Target: late competence development ComFB family protein, from Bacillaceae.

Target sequence: MKVFNAMEPLVAEAINDNWSEFNLPCKCEQCKNDVFALTLNNIQPRYVSKDSGMAYVRAQYFNKQMMANIYVKIAEAVNIVAKNPQCANFQRN

Starting binder, a 63-residue minibinder: SIVYVDIKAKKKEVDFVSEILREQGIEFMLASKTTPNVILDKAKGTSGQVTLVRMLKKLMAQN

Predicted starting complex, target first:
């Protein structure tokens, strides 16, 4: 059986499109992935089984209020990562 | 800490960003409403608060 969480590409796109605006002490791939994972784990997933379901969910997020709610969750993840980065650059001593 | 928000936008868009920040309990100051085209992109606060303000400004700039 195969399903997809429609929020994964939506959140990934939001992070990638705004990456230059992120205020993080480290912006390496691990820190980026940590923000991504923390965000996904703090939002309700939207599982779909086909492209029409994916398109339906994506269309809901053309609404700026809905997208702003995602940005709030991304910001919460940024706070966590900024306070205690888990990448190799900050895991020394 | 105080987040300084300066949005080169219509009043409706400024109100949107302000309401989001208020809902999150983020203290902020707006640039003067008497000079709507003066932009002071100053966000002071936690890393997430700064990032949020920047993302919201970009979101509201989209047509």
């Amino acid at each position: 059986m195969k399903v997809f969480n429609a929020m994964e590409p939506l959140v990934a796109e939001a992070i990638n499109d705004n990456w230059s605006e992120f205020n993080l002490p480290c912006k390496c791939e691990q820190c980026k992935n940590d923000v991504f994972a923390l965000t996904l784990n703090n939002i309700q997933p939207r599982y779909v089984s086909k492209d029409s379901g994916m398109a339906y969910v994506r269309a809901q997020y053309f609404n700026k209020q809905m997208m702003a709610n995602i940005y709030v969750k991304i910001a919460e993840a940024v706070n966590i990562v900024a306070k205690n980065p888990q990448c190799a650059n900050f895991q020394r001593n | 800490s105080i987040v300084y928000v300066d949005i080169k936008a219509k009043k409706k868009e400024v109100d949107f960003v302000s309401e989001i920040l208020r809902e999150q309990g983020i203290e902020f100051m707006l640039a003067s409403k008497t000079t709507p085209n003066v932009i002071l992109d100053k966000a002071k606060g936690t890393s997430g608060q700064v990032t949020l303000v920047r993302m919201l400004k970009k979101l509201m700039a989209q047509n």

Every structure here is a computed model, and every effect on binding is an estimate drawn from such models; none has been tested at the bench.

### Design 1: S47→Y with T51→W

In silico, S47→Y plus T51→W should lower affinity for the target. Both residues sit on the binder's helix 2, where S47 and T51 each hydrogen-bond through the side chain to the backbone of the target's N23. Y47 instead rests against the target's N23, P25 and A82, and W51 spreads over N18, E21, F22, Y71, I74 and A75. Both side-chain bonds to N23 are gone, as is R54's bond to the backbone of the target's E21. The likely reason is that added aromatic surface does not repay the lost polar contacts. The pair cannot be separated, and the starting binder remains the reference.

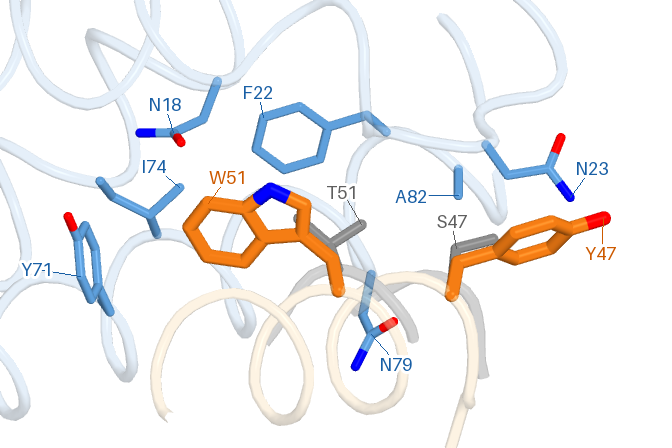
Close-up of S47→Y and T51→W, with the old side chains in gray, the new ones in orange and target residues including N18, F22, N23 and Y71 in blue. The close-ups each come from a single predicted structure, whose polar contacts are dashed; the text follows the consensus of the predictions, so the two can differ.

### Design 2: T46→I

Mutant: T46→I; predicted classification: affinity-neutral. T46 lies in the loop just before helix 2 and hydrogen-bonds to the target's N79. Isoleucine has no polar group in its side chain to do this, and I46 makes only marginal contact with the target's N23 and N79. However, the backbone of neighboring G45 now bonds to N79, which may offset the loss. The reference is unchanged.

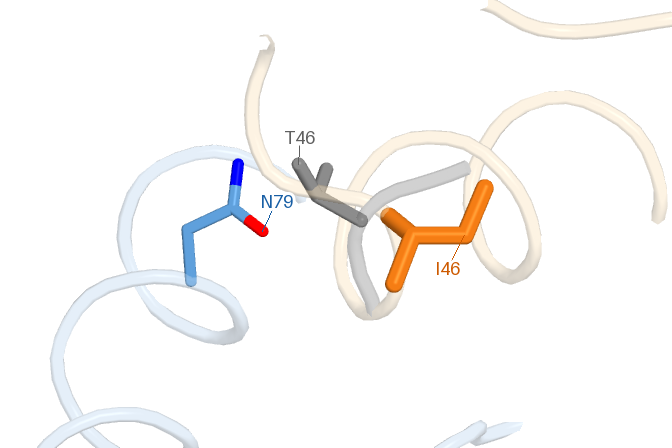
Close-up of T46→I beside the target's N79.

### Design 3: E13→D

The predicted verdict on E13→D is improved binding. Residue 13 is on helix 1, at the edge of the interface. E13 has no lasting contact with the target; D13, one carbon shorter with the same negative charge, just reaches the target's K64. Attraction between opposite charges may help, but so slight a contact explains little of the gain. The substitution is carried forward, and D13 is part of the new reference.

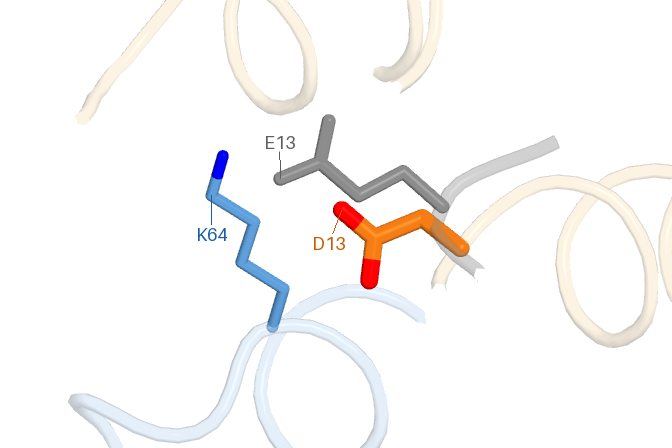
Close-up of E13→D near the target's K64, with the old binder laid onto the new pose.

### Design 4: L59→A

Affinity of the binder for the target following L59→A, with the D13 design as reference, is predicted to decrease. L59, near the end of helix 2, lies against the target's K64, M67, A68 and Y71, and its backbone hydrogen-bonds to K64. A59 touches only Y71, and that backbone bond disappears. L56 also loses its contact with A68. D13 gains a salt bridge with K64, evidently not enough to compensate. The simplest inference is that alanine is too small to cover this nonpolar patch. The substitution is dropped.

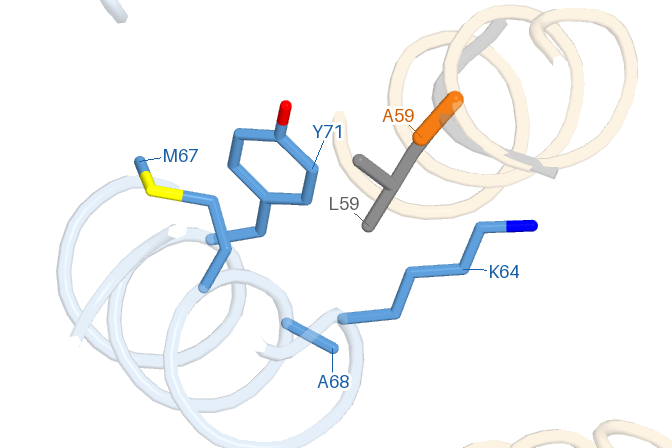
Close-up of L59→A among the target's K64, M67, A68 and Y71.

### Design 5: V50→A

The thing to know about V50→A is that it is predicted to weaken the interaction with the target. V50 is on helix 2, against the target's N23. A50 still touches N23, but with a smaller side chain, and M60 farther along the helix loses its contact with the target's K64. A new salt bridge between D13 and K64 does not rescue the design. Reduced nonpolar bulk is the probable cause. V50 stays in the reference.

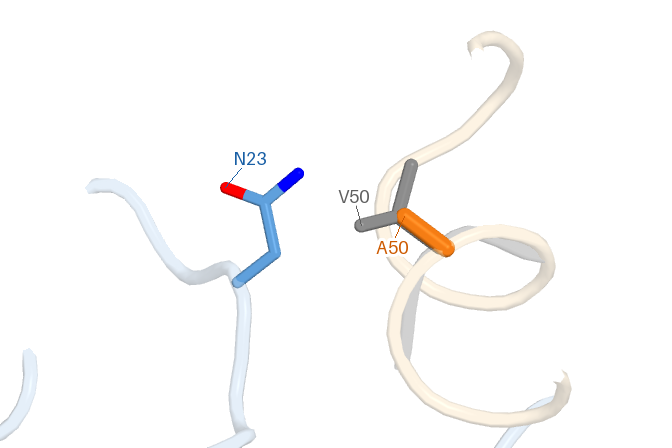
Close-up of V50→A against the target's N23.

### Design 6: I20→K

With I20→K in place, the target is predicted to be engaged far worse than by the reference. I20, on helix 1, is buried against the target's A68 and V72. K20 gives up both contacts and hydrogen-bonds to the target's N69 instead. A charged side chain is a poor substitute for a nonpolar one beside alanine and valine, and the single new bond does not appear to cover the cost. I20 is kept.

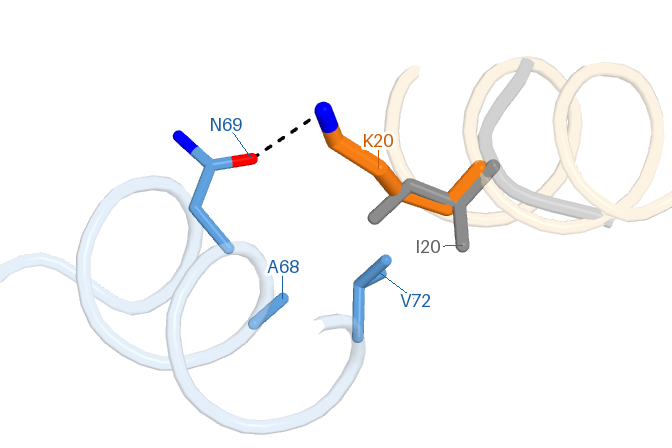
Close-up of I20→K near the target's A68, N69 and V72.

### Design 7: S47→L with Q49→L

In silico, S47→L plus Q49→L should lower affinity for the target by a large margin. Both positions are near the start of helix 2. L47 still touches the target's N23 but cannot hydrogen-bond to its backbone as S47 does. Q49 has only a marginal contact with the target's N79, and L49 has none. Around them, T46 and the backbone of G48 lose their bonds to N79, and V50 comes away from N23. The loss of polar contacts is a plausible reason, though the design does not show which leucine does the harm. Neither is kept.

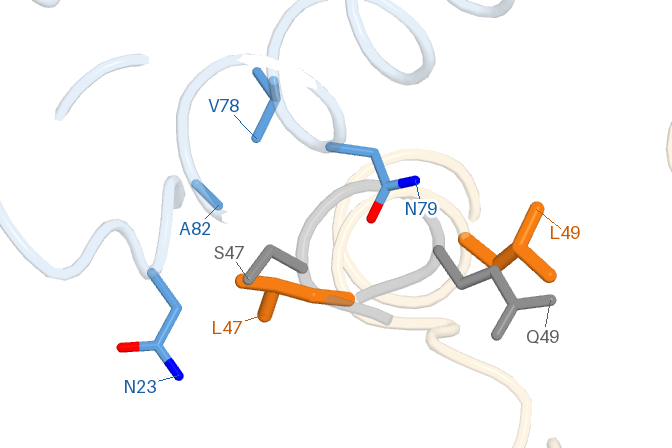
Close-up of S47→L and Q49→L near the target's N23, V78, N79 and A82.

### Design 8: G48→W

Mutant: G48→W; predicted classification: strongly affinity-reducing. G48, on helix 2, has no side chain, and its backbone hydrogen-bonds to the target's N79. W48 lies against the target's A75 and N79, but that backbone bond is lost. So are T46's bond to N79, S47's bond to the backbone of N23, and V50's contact with N23. Tryptophan is probably too large for this close approach. The reference keeps its glycine.

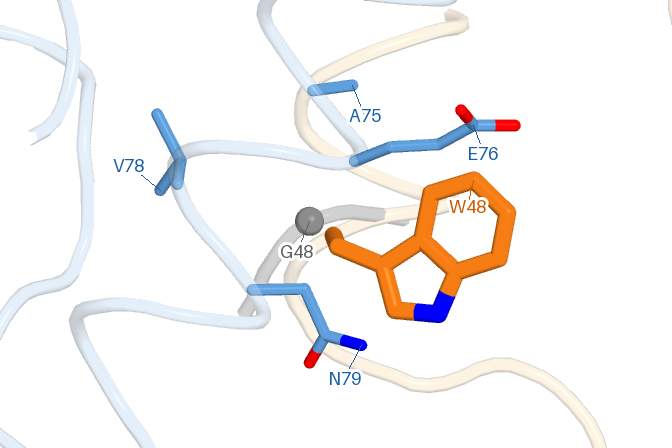
Close-up of G48→W beside the target's A75, E76, V78 and N79.

### Design 9: S47→L with N63→K

The predicted verdict on S47→L plus N63→K is greatly reduced binding. On helix 2, L47 rests against the target's N23 and A82 but again loses S47's hydrogen bond to the N23 backbone. T51's bond to that backbone goes too, along with V50's contact. N63, in the loop after helix 2, only grazes the target's K64, and K63 does not settle against the target. Leucine at 47 is common to this design and Design 7, so its inability to hydrogen-bond is the likelier problem, but neither design tests it alone. Both substitutions are dropped.

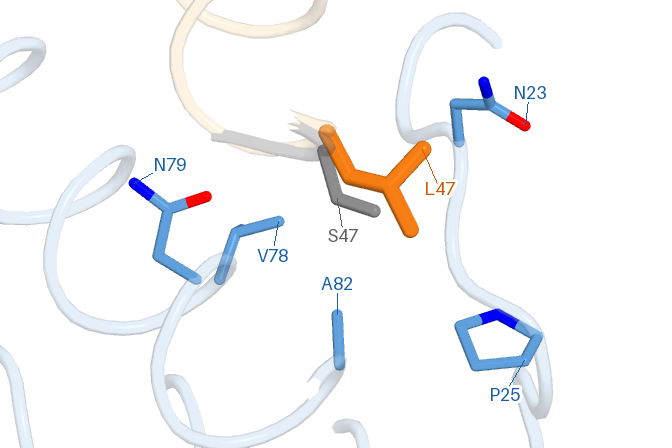
Close-up of S47→L near the target's N23, P25, V78, N79 and A82.

### Design 10: P36→L

Affinity of the binder for the target following P36→L, with the D13 design as reference, is predicted to increase. Residue 36 is on strand 3, away from the interface, and neither proline nor leucine touches the target. The contacts therefore do not explain the gain. An effect through the binder's own fold is possible, but nothing here shows it. L36 joins D13 in the reference.

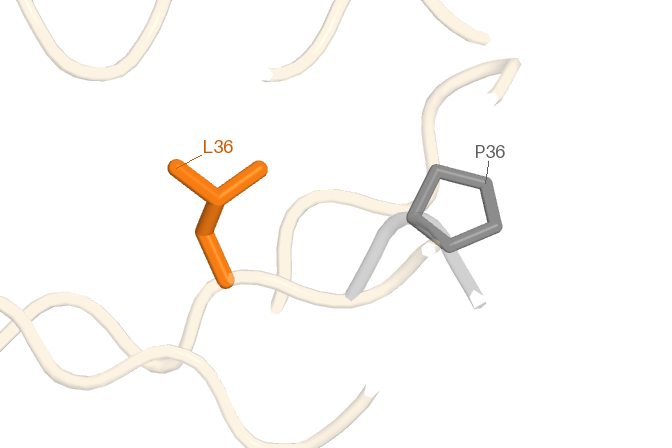
Close-up of P36→L, with the old binder laid onto the new pose and no target residue close enough to be drawn.

### Design 11: I20→N

The thing to know about I20→N is that it is predicted to leave the strength of the interaction with the target about the same. N20 gives up I20's contact with the target's A68 but keeps the one with V72, and it hydrogen-bonds to N69. Nearby, Q24 now touches V72 and bonds to the target's E76. Lysine at this position also reached N69, but it lost V72 and fared far worse; asparagine, smaller and uncharged, may be easier to fit here. With no gain, I20 remains.

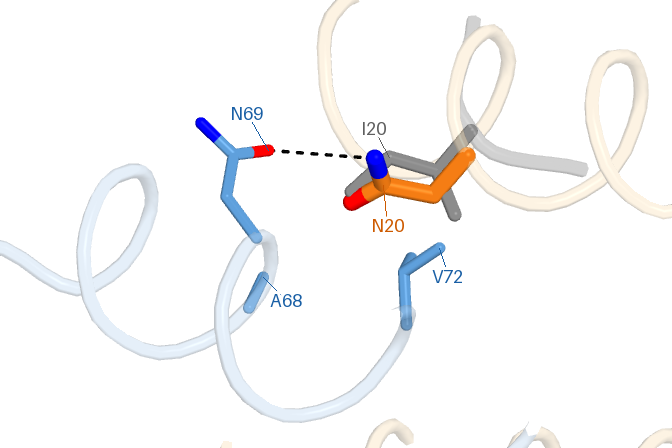
Close-up of I20→N near the target's A68, N69 and V72.

### Design 12: G45→V with S47→N

With G45→V and S47→N in place, the target is predicted to be engaged better than by the reference. V45, in the loop before helix 2, has no lasting contact with the target, and neither did G45. N47 preserves the side-chain hydrogen bond to the backbone of the target's N23 and adds contact with A82. That extra contact may contribute, but the two substitutions are not separated here. Both are carried forward, alongside D13 and L36.

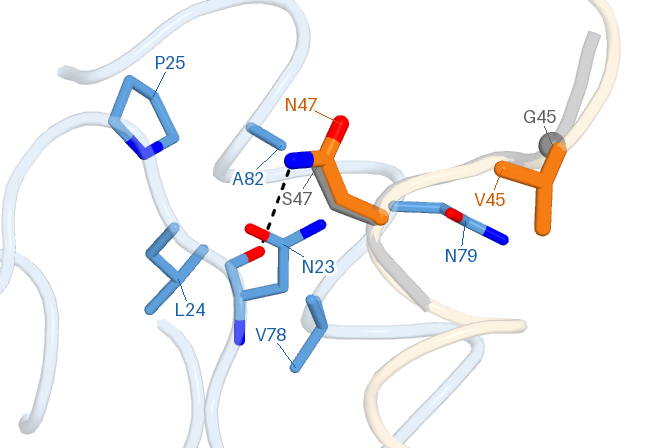
Close-up of G45→V and S47→N near the target's N23, L24, P25, V78, N79 and A82.

### Design 13: Q62→R

In silico, Q62→R should not noticeably alter affinity for the target. Q62 is in the loop after helix 2 and meets the target's K64 through a backbone hydrogen bond. Because the side chain is not involved, R62 can keep that bond, which probably explains the small effect. L59's backbone bond to K64 is lost, without a clear penalty. The reference keeps Q62.

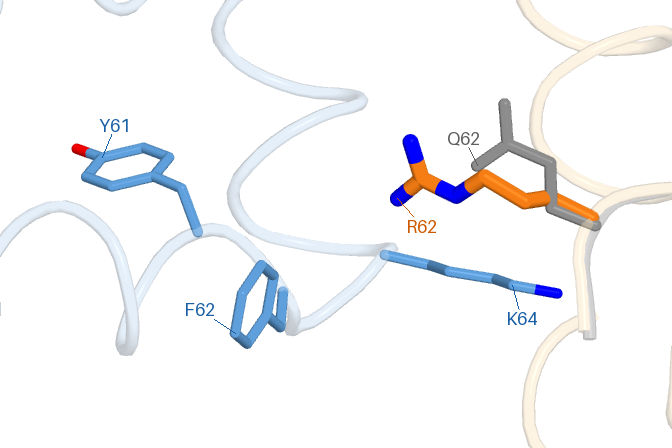
Close-up of Q62→R near the target's Y61, F62 and K64.

### Design 14: K11→E with N47→S

Mutant: K11→E, N47→S; predicted classification: affinity-neutral. Residue 11, on helix 1, does not touch the target with either side chain, despite the reversed charge. S47 retains the hydrogen bond to the backbone of the target's N23 but loses N47's contact with A82. Serine and asparagine can both make the key polar contact, which fits the even result, though K11→E could mask a small difference. The reference stands.

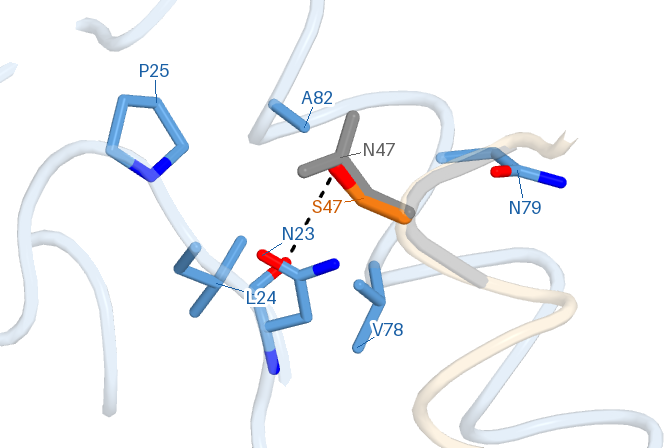
Close-up of N47→S near the target's N23, L24, P25, V78, N79 and A82.

### Design 15: L59→R with N63→R

The predicted verdict on L59→R plus N63→R is essentially unchanged binding. R59 loses L59's contacts with the target's M67 and A68 and sits close to K64, which carries the same charge. Yet it still touches K64 and Y71, and its side chain hydrogen-bonds to the backbone of F62. R63 only grazes K64, as N63 did. Arginine's length may let it hold contacts that alanine could not at position 59, though the paired change leaves doubt. Neither substitution is adopted.

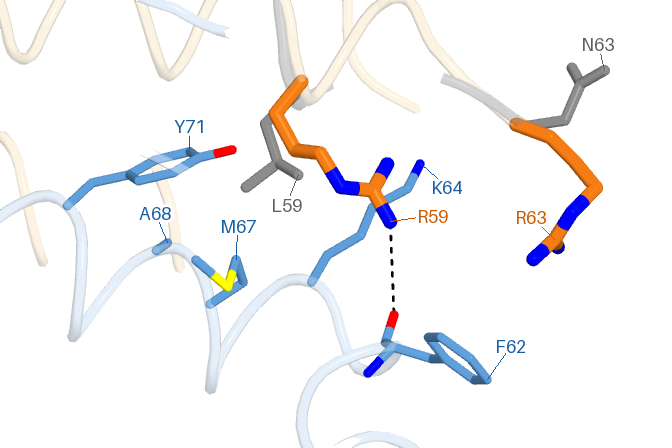
Close-up of L59→R and N63→R near the target's F62, K64, M67, A68 and Y71.

### Design 16: R54→Q

Affinity of the binder for the target following R54→Q, with the Design 12 binder as reference, is predicted to be maintained. R54, on helix 2, rests against the target's E21 and hydrogen-bonds to its backbone. Q54 keeps the contact but loses the bond and the positive charge. Evidently the remaining contact is nearly sufficient in the model. R54 stays.

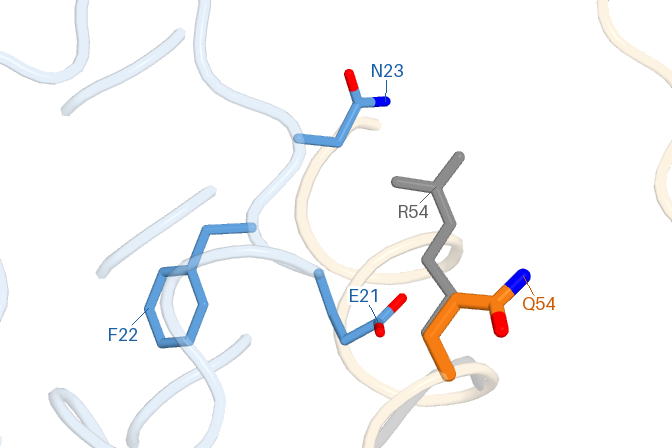
Close-up of R54→Q near the target's E21, F22 and N23.

### The final binder

The best design is the one from Design 12, carrying E13→D, P36→L, G45→V and S47→N. It is predicted to bind far better than the starting binder.

Final binder sequence: SIVYVDIKAKKKDVDFVSEILREQGIEFMLASKTTLNVILDKAKVTNGQVTLVRMLKKLMAQN

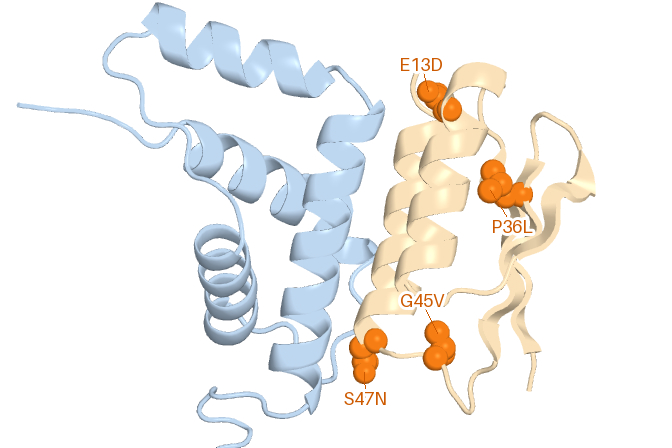
The whole final complex, with the target in pale blue, the binder in pale orange, and the side chains changed by E13→D, P36→L, G45→V and S47→N as orange spheres.

### What this target wants from a binder

The predictions favor a binder whose helix 2 carries most of the interface, with helix 1 in support. At its start, helix 2 should meet the target's N23 and N79 with small or polar residues: glycine at 48, and serine or asparagine at 47. Tryptophan at 48 is strongly disfavored. Leucine or tyrosine at 47 appears only in losing pairs, so the warning there is firm but not isolated. T51 also bonds to N23, and its replacement by tryptophan was modeled only alongside Y47.

Nonpolar bulk matters farther along. Valine is favored over alanine at 50, and leucine over alanine at 59, where arginine may also serve. L52, M55 and L56 cover the target's nonpolar surface around F22, Y71 and A68, but were never varied. At position 20, isoleucine suits A68 and V72, asparagine is tolerated, and lysine should be avoided.

Other positions are more forgiving: 46 accepts threonine or isoleucine, 54 arginine or glutamine, and 62 glutamine or arginine. Aspartate is favored over glutamate at 13, near K64. The gain from leucine at 36 is a reminder that residues away from the target can matter, even when the contacts do not say why.